# Mutations in a nanobody designed against a heavy metal-binding domain-containing protein

The target was a heavy metal-binding domain-containing protein from Pseudomonadota.

Target sequence: MDKVLFTTENLPEGLIVKEVFGMIQVTGTVEVSNKGVIRGLLERKRNEYQEVIDSFVNSAPSEANAILGVQISTSSQQFSNGTFLYITYIGTPATIENVQA

Starting nanobody, numbered sequentially along the chain: QVQLQESGGGLVQAGGSLRLSCAASGTIDGIITMGWYRQAPGKERELVASILVDGTTDYADSVKGRFTISRDNAKNTVYLQMNSLKPEDTAVYYCAVEVLFVSPSDPYKPYWGQGTQVTVSS

Folding the sequences together gives this model.
Amino acid sequence: MDKVLFTTENLPEGLIVKEVFGMIQVTGTVEVSNKGVIRGLLERKRNEYQEVIDSFVNSAPSEANAILGVQISTSSQQFSNGTFLYITYIGTPATIENVQA
Amino acid sequence: QVQLQESGGGLVQAGGSLRLSCAASGTIDGIITMGWYRQAPGKERELVASILVDGTTDYADSVKGRFTISRDNAKNTVYLQMNSLKPEDTAVYYCAVEVLFVSPSDPYKPYWGQGTQVTVSS
Repeated sequence: MDKVLFTTENLPEGLIVKEVFGMIQVTGTVEVSNKGVIRGLLERKRNEYQEVIDSFVNSAPSEANAILGVQISTSSQQFSNGTFLYITYIGTPATIENVQA
Repeated sequence: QVQLQESGGGLVQAGGSLRLSCAASGTIDGIITMGWYRQAPGKERELVASILVDGTTDYADSVKGRFTISRDNAKNTVYLQMNSLKPEDTAVYYCAVEVLFVSPSDPYKPYWGQGTQVTVSS
């Protein structure tokens, strides 16, 4: 389901919150190369990053048409077999509607 | 939209030092990786140094011990301290960053700076 993501706590004018659901949080892992994370940046495959945000959106209730206050938290850890990025999306799913609609 | 502002390049004699800076601005939901590449005429662009969000660094062998990368996450800025410069370090240096967004249609973009010339004379 398509949902609109907002990085702010307040909605733009013309939109109101009809219902709020429980906060959701999804953490994904992306392996980076052990020879320079940004090597070949122009050709880096984006599928791994897309999978994280898709999993986040899909964890929201189907009734929600929005997720509010979305934040990204990132960290990394270096292991003997590679370096891994941990990407967390956090937000509050909601139903929003137009005030004049 | 993200903009990168590079500074600190120029002409320096061999053995000298320069410090490059690159600040990222605009609508930024998250920066993962910052770093520096360089390209000399007729050569492929090569990684010089990179730094992850947790401070993990990687360096090209040719600059280890002479160059130090650092980042200031509060300012979204990456620095490259270049010491003991050699004529072989002459190149255009490009800042590069990887940015995440809260956009399901386009959650990731790499950005490149316009480049800054570093020239090391004998």

All structures and outcomes were computed, and none was confirmed by experiment.

Variant 1. With valine in place of Pro107 in CDR3, predicted binding was far inferior to that of the starting design. Proline had rested against the target's helical residues Gln50 and Ile53. Valine kept both and added Tyr49, but CDR1 and CDR2 lost contact with target Val37. Proline's ring restricts the backbone and may have held the loop in a shape that suited the wider interface.

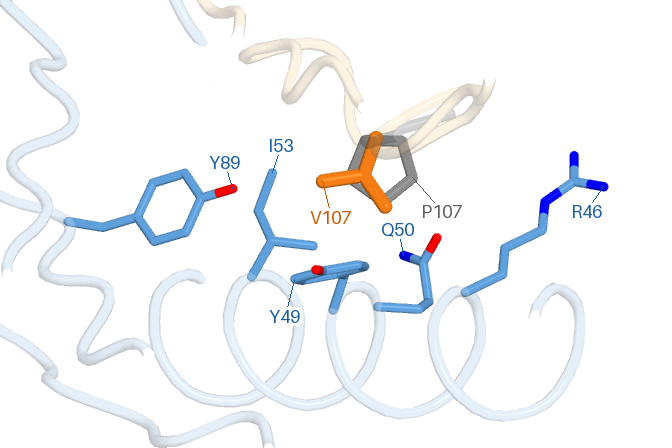
Valine in place of Pro107 near target Tyr49, Gln50 and Ile53, with the old side chain gray, the new one orange and target residues blue. The close-ups each come from a single predicted structure, whose polar contacts are dashed; the description keeps to bonds found in a majority of the models.

Variant 2. With tyrosine in place of Ile32 and isoleucine in place of Thr33 in CDR1, plus glutamate in place of Tyr108 in CDR3, the binder was predicted to bind much more loosely. The original residues had touched target Tyr49 and Leu85, Val37 and Ile38, and Arg46 and Tyr49, respectively. No reliable model of the complex emerged, so no single mutation could be blamed.

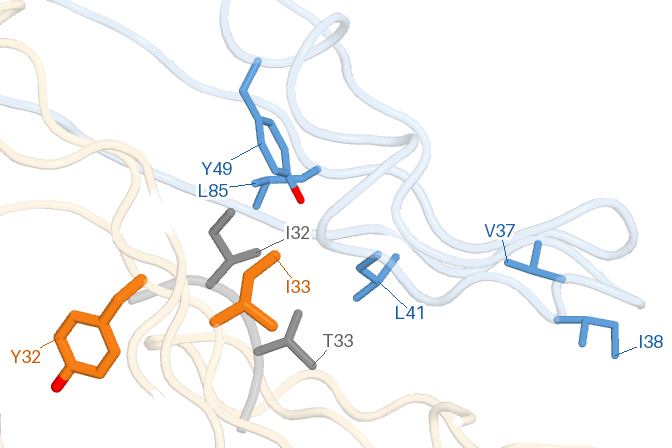
Tyrosine at 32 and isoleucine at 33, with target Val37, Ile38, Tyr49 and Leu85.

Variant 3. The variant with serine in place of Asp106 and methionine in place of Tyr108 was dropped, its predicted binding being far worse. Asp106 had formed a salt bridge with target Arg46, while Tyr108 lay against Arg46 and Tyr49. Removing both the charge and the ring plausibly loosened CDR3's hold on this helix, although the new arrangement was too uncertain to interpret.

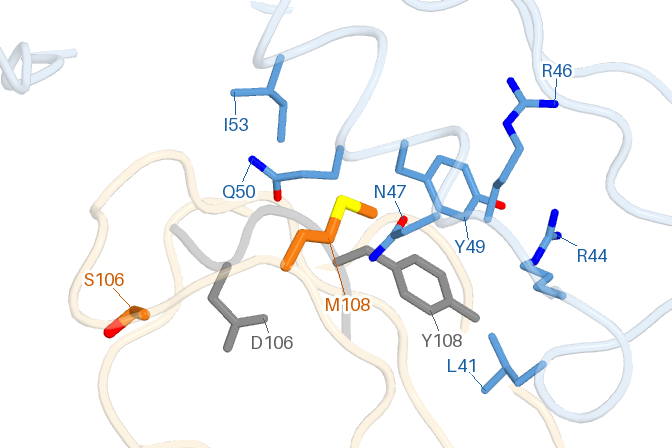
Serine at 106 and methionine at 108, with target Arg46 and Tyr49.

Variant 4. Valine in place of Thr33 appeared strongly unfavorable to predicted binding. Threonine had nestled against target Val37 and Ile38, whereas valine merely grazed Val32, and the distant salt bridge from binder Asp106 disappeared. The two side chains are similar in size, so threonine's hydroxyl may have mattered, though it showed no hydrogen bond to the target.

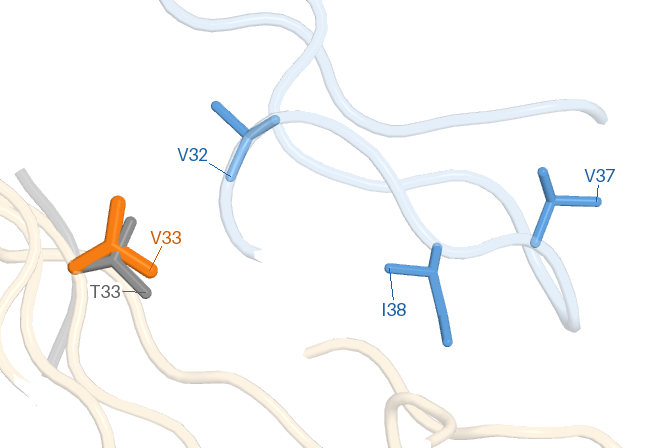
Valine in place of Thr33, with target Val32, Val37 and Ile38.

Variant 5. When the binder took on asparagine in place of Asp29 in CDR1, its modelled engagement with the target was severely impaired. Aspartate had only brushed target Thr7 and Ile72, yet its neutral counterpart left the binder without a dependable placement. The contacts did not explain so large an effect.

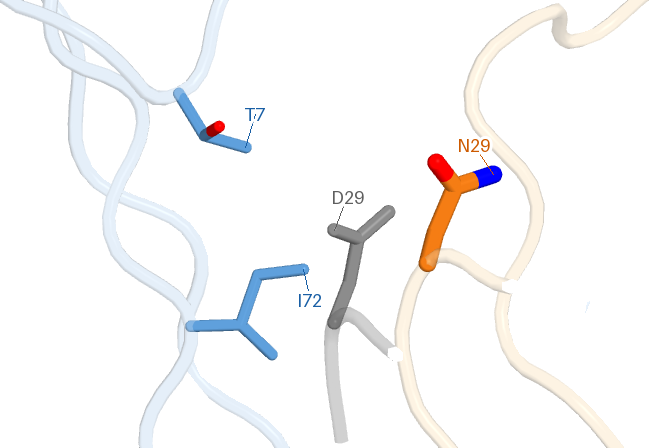
Asparagine in place of Asp29, with target Thr7 and Ile72.

Variant 6. Judged against the starting design, still the best so far, leucine in place of Asp54 in CDR2 conferred greatly diminished predicted binding. Aspartate had hydrogen-bonded to Ser76 on a target strand. Leucine's hydrocarbon side chain cannot do so, which may be why no convincing complex was obtained.

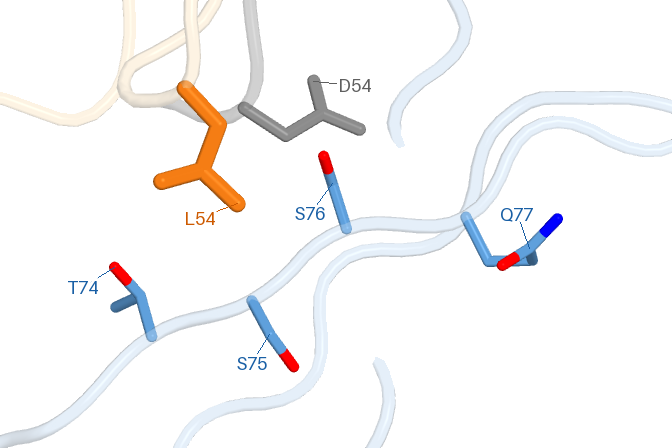
Leucine in place of Asp54, with target Thr74, Ser75, Ser76 and Gln77.

Variant 7. With lysine in place of Gly30 in CDR1, predicted binding was superior, and this became the best design so far. Glycine had made no consistent contact, whereas lysine lay across the target's strand residues Ile72 and Thr74. It formed no salt bridge, so its long aliphatic stem probably helped by covering unused surface. Hydrogen bonds also appeared from binder Thr56 to target Ser76 and from binder Tyr108 to target Arg46, the latter involving the backbone.

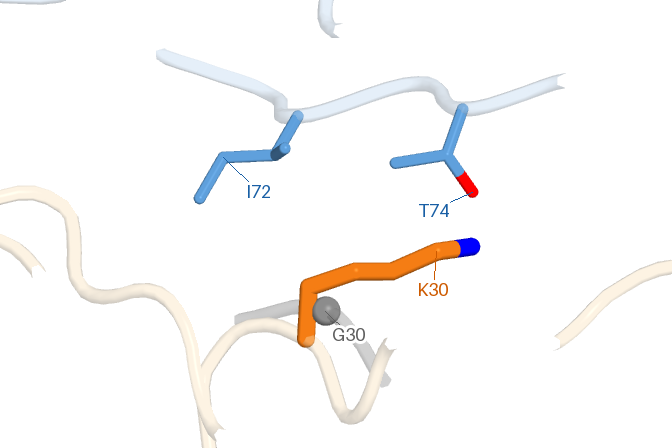
Lysine in place of Gly30, with target Ile72 and Thr74.

Variant 8. After valine was again put in place of Pro107, now alongside Lys30, the binder was expected to bind far more loosely than the best design so far. Valine added target Arg46 and Tyr49 to proline's contacts, but its neighbors Asp106 and Tyr108 lost their salt bridge and hydrogen bond to Arg46. As before, extra local contact seemed a poor exchange for proline's rigidity.

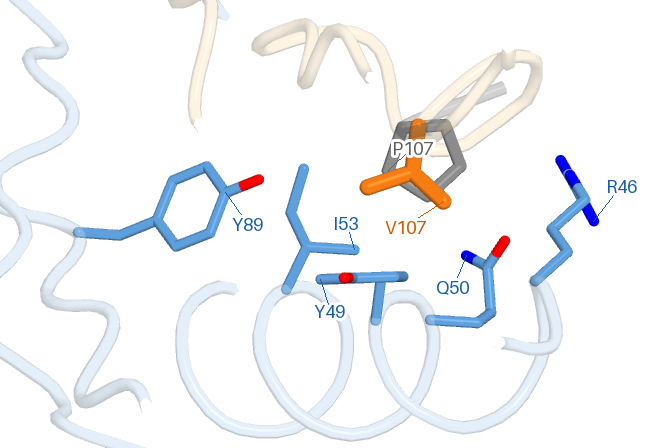
Valine in place of Pro107, with target Arg46, Tyr49, Gln50 and Ile53.

Variant 9. The variant with phenylalanine in place of Ile32 and glycine in place of Pro104 in CDR3 was discarded for much weaker predicted binding. Ile32 had fitted against target Tyr49, Thr74 and Leu85. Pro104 had touched target Leu5 and Ile53 and made a backbone hydrogen bond with Gln50. The new complex could not be modelled with confidence; crowding by the ring or a slacker loop could have been responsible.

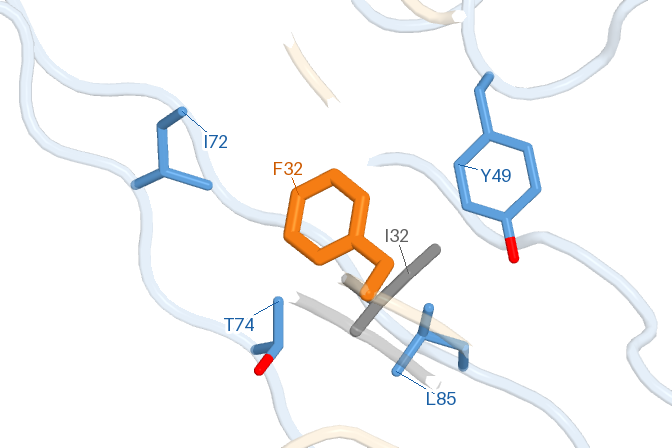
Phenylalanine in place of Ile32, with target Tyr49, Thr74 and Leu85.

Variant 10. Phenylalanine in place of Tyr108 seemed highly unfavorable to binding in the predictions. The ring stayed on target Tyr49 but traded Arg46 for Arg44, losing the backbone hydrogen bond, and binder Ile32 parted from Tyr49. Only a hydroxyl had been removed, which suggested that it helped position the ring and that aromatic character alone was insufficient.

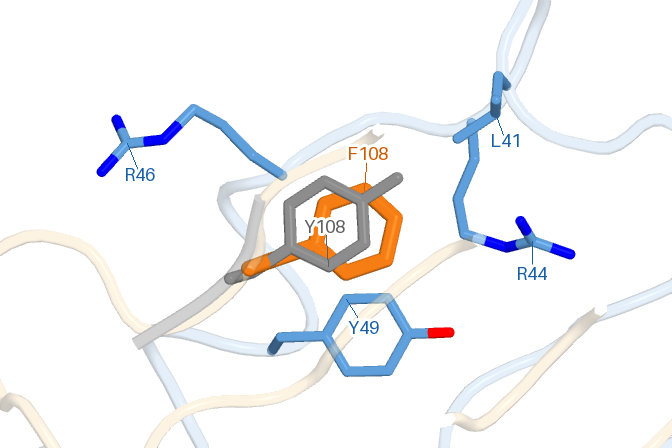
Phenylalanine in place of Tyr108, with target Arg44, Arg46 and Tyr49.

Variant 11. Once the binder carried leucine in place of Asp29 and methionine in place of Tyr108, its expected engagement was heavily impaired. Leucine made firmer contact with target Ile72 than aspartate had, but binder Lys30 lost that same partner. Methionine retained target Tyr49 while giving up Arg46. Either mutation could have caused the decline.

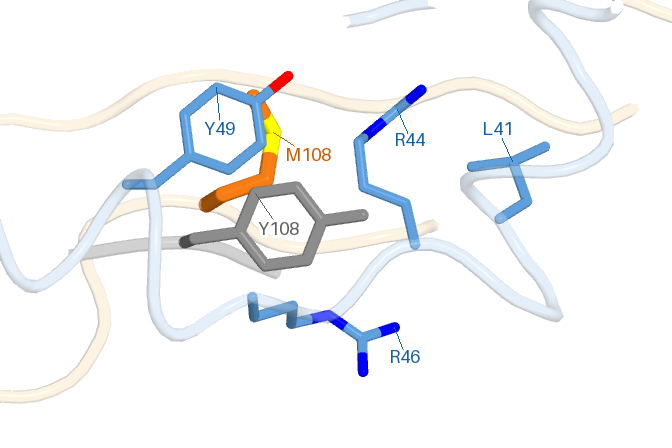
Methionine in place of Tyr108, with target Arg46 and Tyr49.

Variant 12. Against the best design so far, tyrosine in place of Asp29, threonine in place of Val102 and lysine in place of Pro107 conferred sharply diminished predicted binding. Tyr29 settled on target Ile72, while binder Lys30 lost both Ile72 and Thr74. In CDR3, Val102 had sat among target Leu5, Thr7, Val70 and Ile72, a largely nonpolar patch that the more polar threonine scarcely reached. Lys107 only skimmed target Gln50. Packing had thinned at several sites, and their contributions could not be separated.

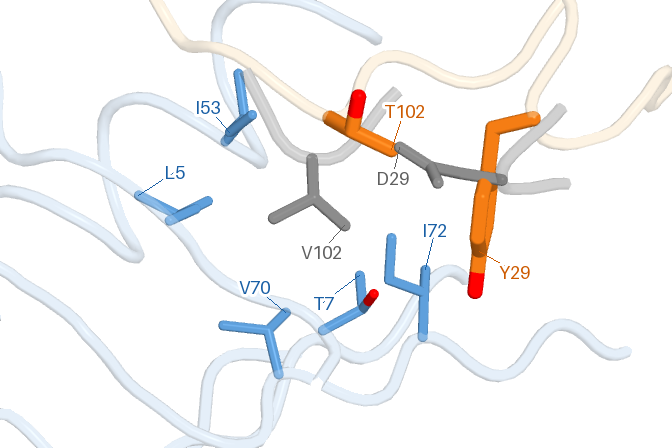
Tyrosine at 29 and threonine at 102, with target Leu5, Thr7, Val70 and Ile72.

Variant 13. With isoleucine in place of Ser103, aspartate in place of Pro107 and glutamine in place of Tyr108, all in CDR3, computed binding was far inferior. Ser103 had hardly met target Ile53, but the other two residues had covered the helix at Arg46, Tyr49, Gln50 and Ile53. No trustworthy complex resulted, consistent with the earlier losses at positions 107 and 108.

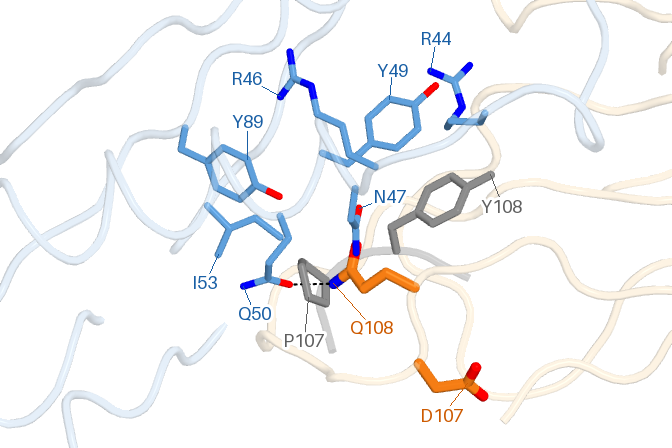
Aspartate at 107 and glutamine at 108, with target Arg46, Tyr49, Gln50 and Ile53.

Variant 14. With isoleucine in place of Thr56 in CDR2 and tyrosine in place of Ala96 in CDR3, the binder was predicted to bind more tightly, and both mutations joined Lys30 in the best design so far. Isoleucine exchanged threonine's hydrogen bond to target Ser76 for packing there and kept Gln78. Tyrosine reached target Leu42, where alanine had touched Leu41, and binder Leu47 and Ser50 gained contact with target Asn34. Larger side chains may have improved the fit, though neither was tested alone. The salt bridge from binder Asp106 was lost, so it was apparently dispensable.

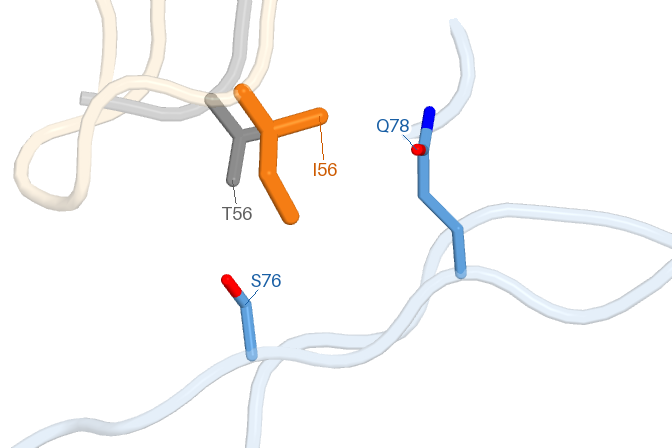
Isoleucine in place of Thr56, with target Ser76 and Gln78.

Variant 15. The variant with glutamine in place of Val53 in CDR2, and asparagine in place of Pro107 and phenylalanine in place of Pro110 in CDR3, was set aside for weaker predicted binding. Gln53 gained a hydrogen bond to target Thr74 and Asn107 one to the backbone of target Tyr49, while Phe110 kept proline's contact with target Leu42. However, binder Phe101 lost its backbone hydrogen bond with target Tyr89, and binder Tyr96 left Leu42. The new bonds apparently failed to offset a disturbed CDR3.

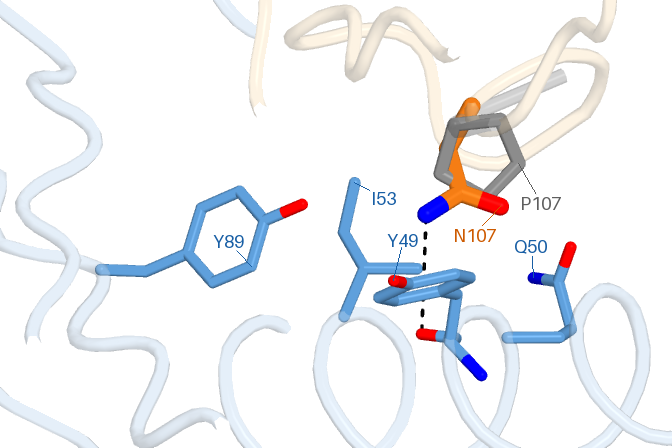
Asparagine in place of Pro107, with target Tyr49, Gln50, Ile53 and Tyr89.

Variant 16. Proline in place of Val53, valine in place of Leu100 in CDR3 and tryptophan in place of Pro110 together appeared favorable to predicted binding, and were carried into the best design so far. Pro53, like valine, only brushed target Thr74. Val100 kept target Tyr49 and Ile87 but gave up Ile72. Trp110 spanned target Leu42 and Arg46, where proline had reached only Leu42, and framework Tyr37 gained a hydrogen bond to target Asn34. A broad indole suits both leucine and the stem of arginine, making it a plausible but unproven source of the gain.

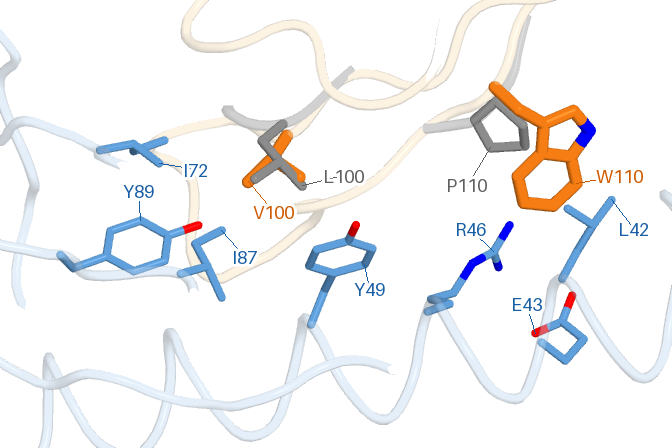
Valine at 100 and tryptophan at 110, with target Leu42, Arg46, Tyr49 and Ile87.

Variant 17. When the binder took on glutamine in place of Asp54 and glycine in place of Thr57 in CDR2, its predicted engagement was impaired. Aspartate had bonded to both the backbone and side chain of target Ser76. The longer glutamine kept a bond to Ser76 and added bonds to Thr74, but binder Lys30 lost Thr74 and binder Tyr37 lost its bond to target Asn34. Position 57 remained at the fringe of target Gln78. Either glutamine's reach or glycine's flexibility may have shifted the fit.

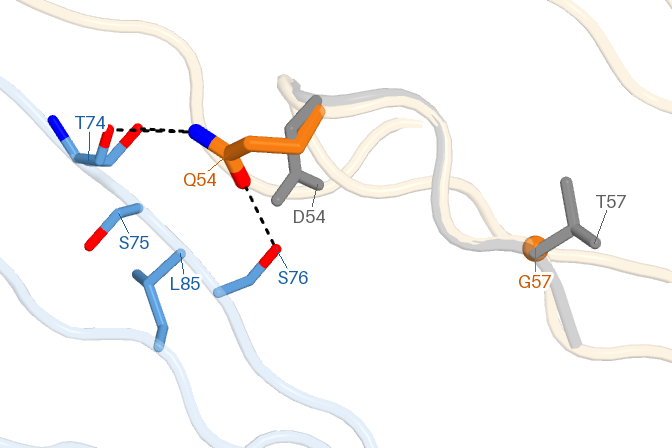
Glutamine at 54 and glycine at 57, with target Thr74, Ser75 and Ser76.

Variant 18. Judged against the best design so far, asparagine in place of Tyr108 conferred much poorer predicted binding. Tyrosine had covered target Lys45, Arg46 and Tyr49; asparagine kept only Tyr49 and added a hydrogen bond to Asn47. Binder Glu98 lost its salt bridge with Lys45, and binder Trp110 left target Leu42. The small amide probably could not fill the ring's place or support those neighbors.

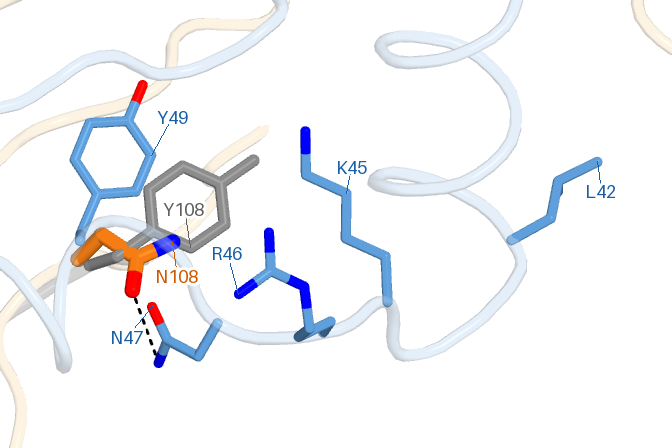
Asparagine in place of Tyr108, with target Lys45, Arg46, Asn47 and Tyr49.

Variant 19. With phenylalanine in place of Val102, alanine in place of Ser103 and asparagine in place of Tyr108, modelled binding was far inferior. Phe102 lost target Leu5 and reached Gln71, Ala103 made no lasting contact, and Asn108 again lost target Lys45 and Arg46. Asparagine had been damaging alone, so the other mutations could not be judged, except that they did not rescue it.

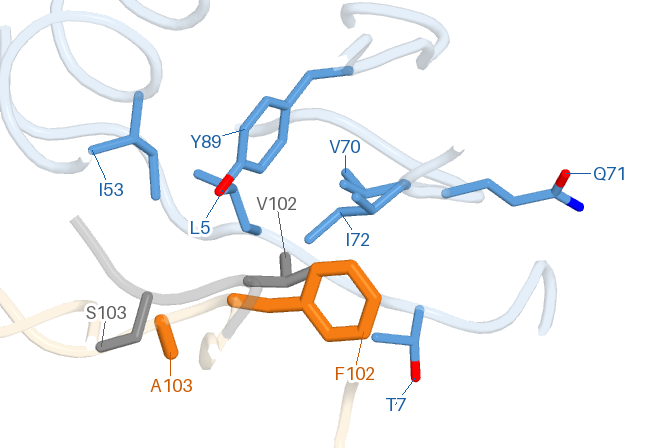
Phenylalanine at 102 and alanine at 103, with target Leu5, Ile53, Val70, Gln71 and Ile72.

The best design overall was variant 16, carrying Lys30, Pro53, Ile56, Tyr96, Val100 and Trp110. It was predicted to bind far better than the starting design, with a confidently modelled interface.

Final sequence: QVQLQESGGGLVQAGGSLRLSCAASGTIDKIITMGWYRQAPGKERELVASILPDGITDYADSVKGRFTISRDNAKNTVYLQMNSLKPEDTAVYYCYVEVVFVSPSDPYKWYWGQGTQVTVSS

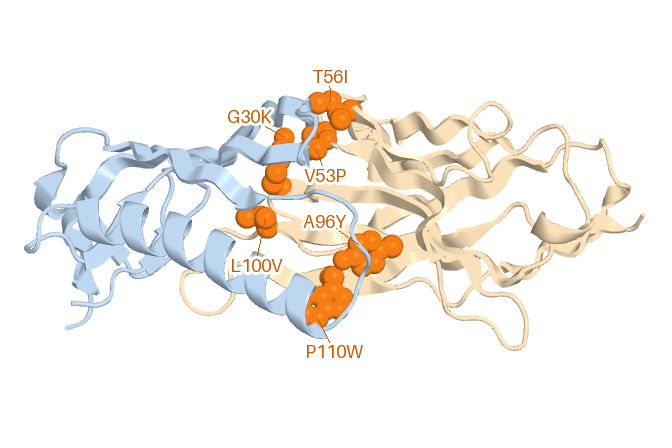
The final complex, with the target pale blue, the binder pale orange and side chains differing from the start as orange spheres.

The predictions favored a binder that covered both the target's helical face and its strands. On the helix, they favored tyrosine at binder position 108 against Lys45, Arg46 and Tyr49, and proline at 107 against Gln50 and Ile53. The preferred design also placed binder Trp110 over Leu42 and Arg46, Glu98 in a salt bridge with Lys45, and Pro104 against Leu5 and Ile53.

On the strands and adjoining loops, the predictions favored a long side chain, lysine, at binder position 30 over Ile72 and Thr74, and a short hydrogen-bond acceptor, aspartate, at 54 beside Ser76. Aliphatic residues at binder positions 32, 56, 100 and 102 supplied packing, while binder Tyr37 and Ser50 bonded to target Asn34, although none of these was tested singly.

The predictions disfavored every variant that replaced binder Pro107, Tyr108, Asp54, Asp29 or Thr33, even with a close chemical relative. Aromatic residues at 32 and 102 also fared badly, though only in combination with other mutations. Added hydrogen bonds or local contacts were generally not favored when established packing was lost around them.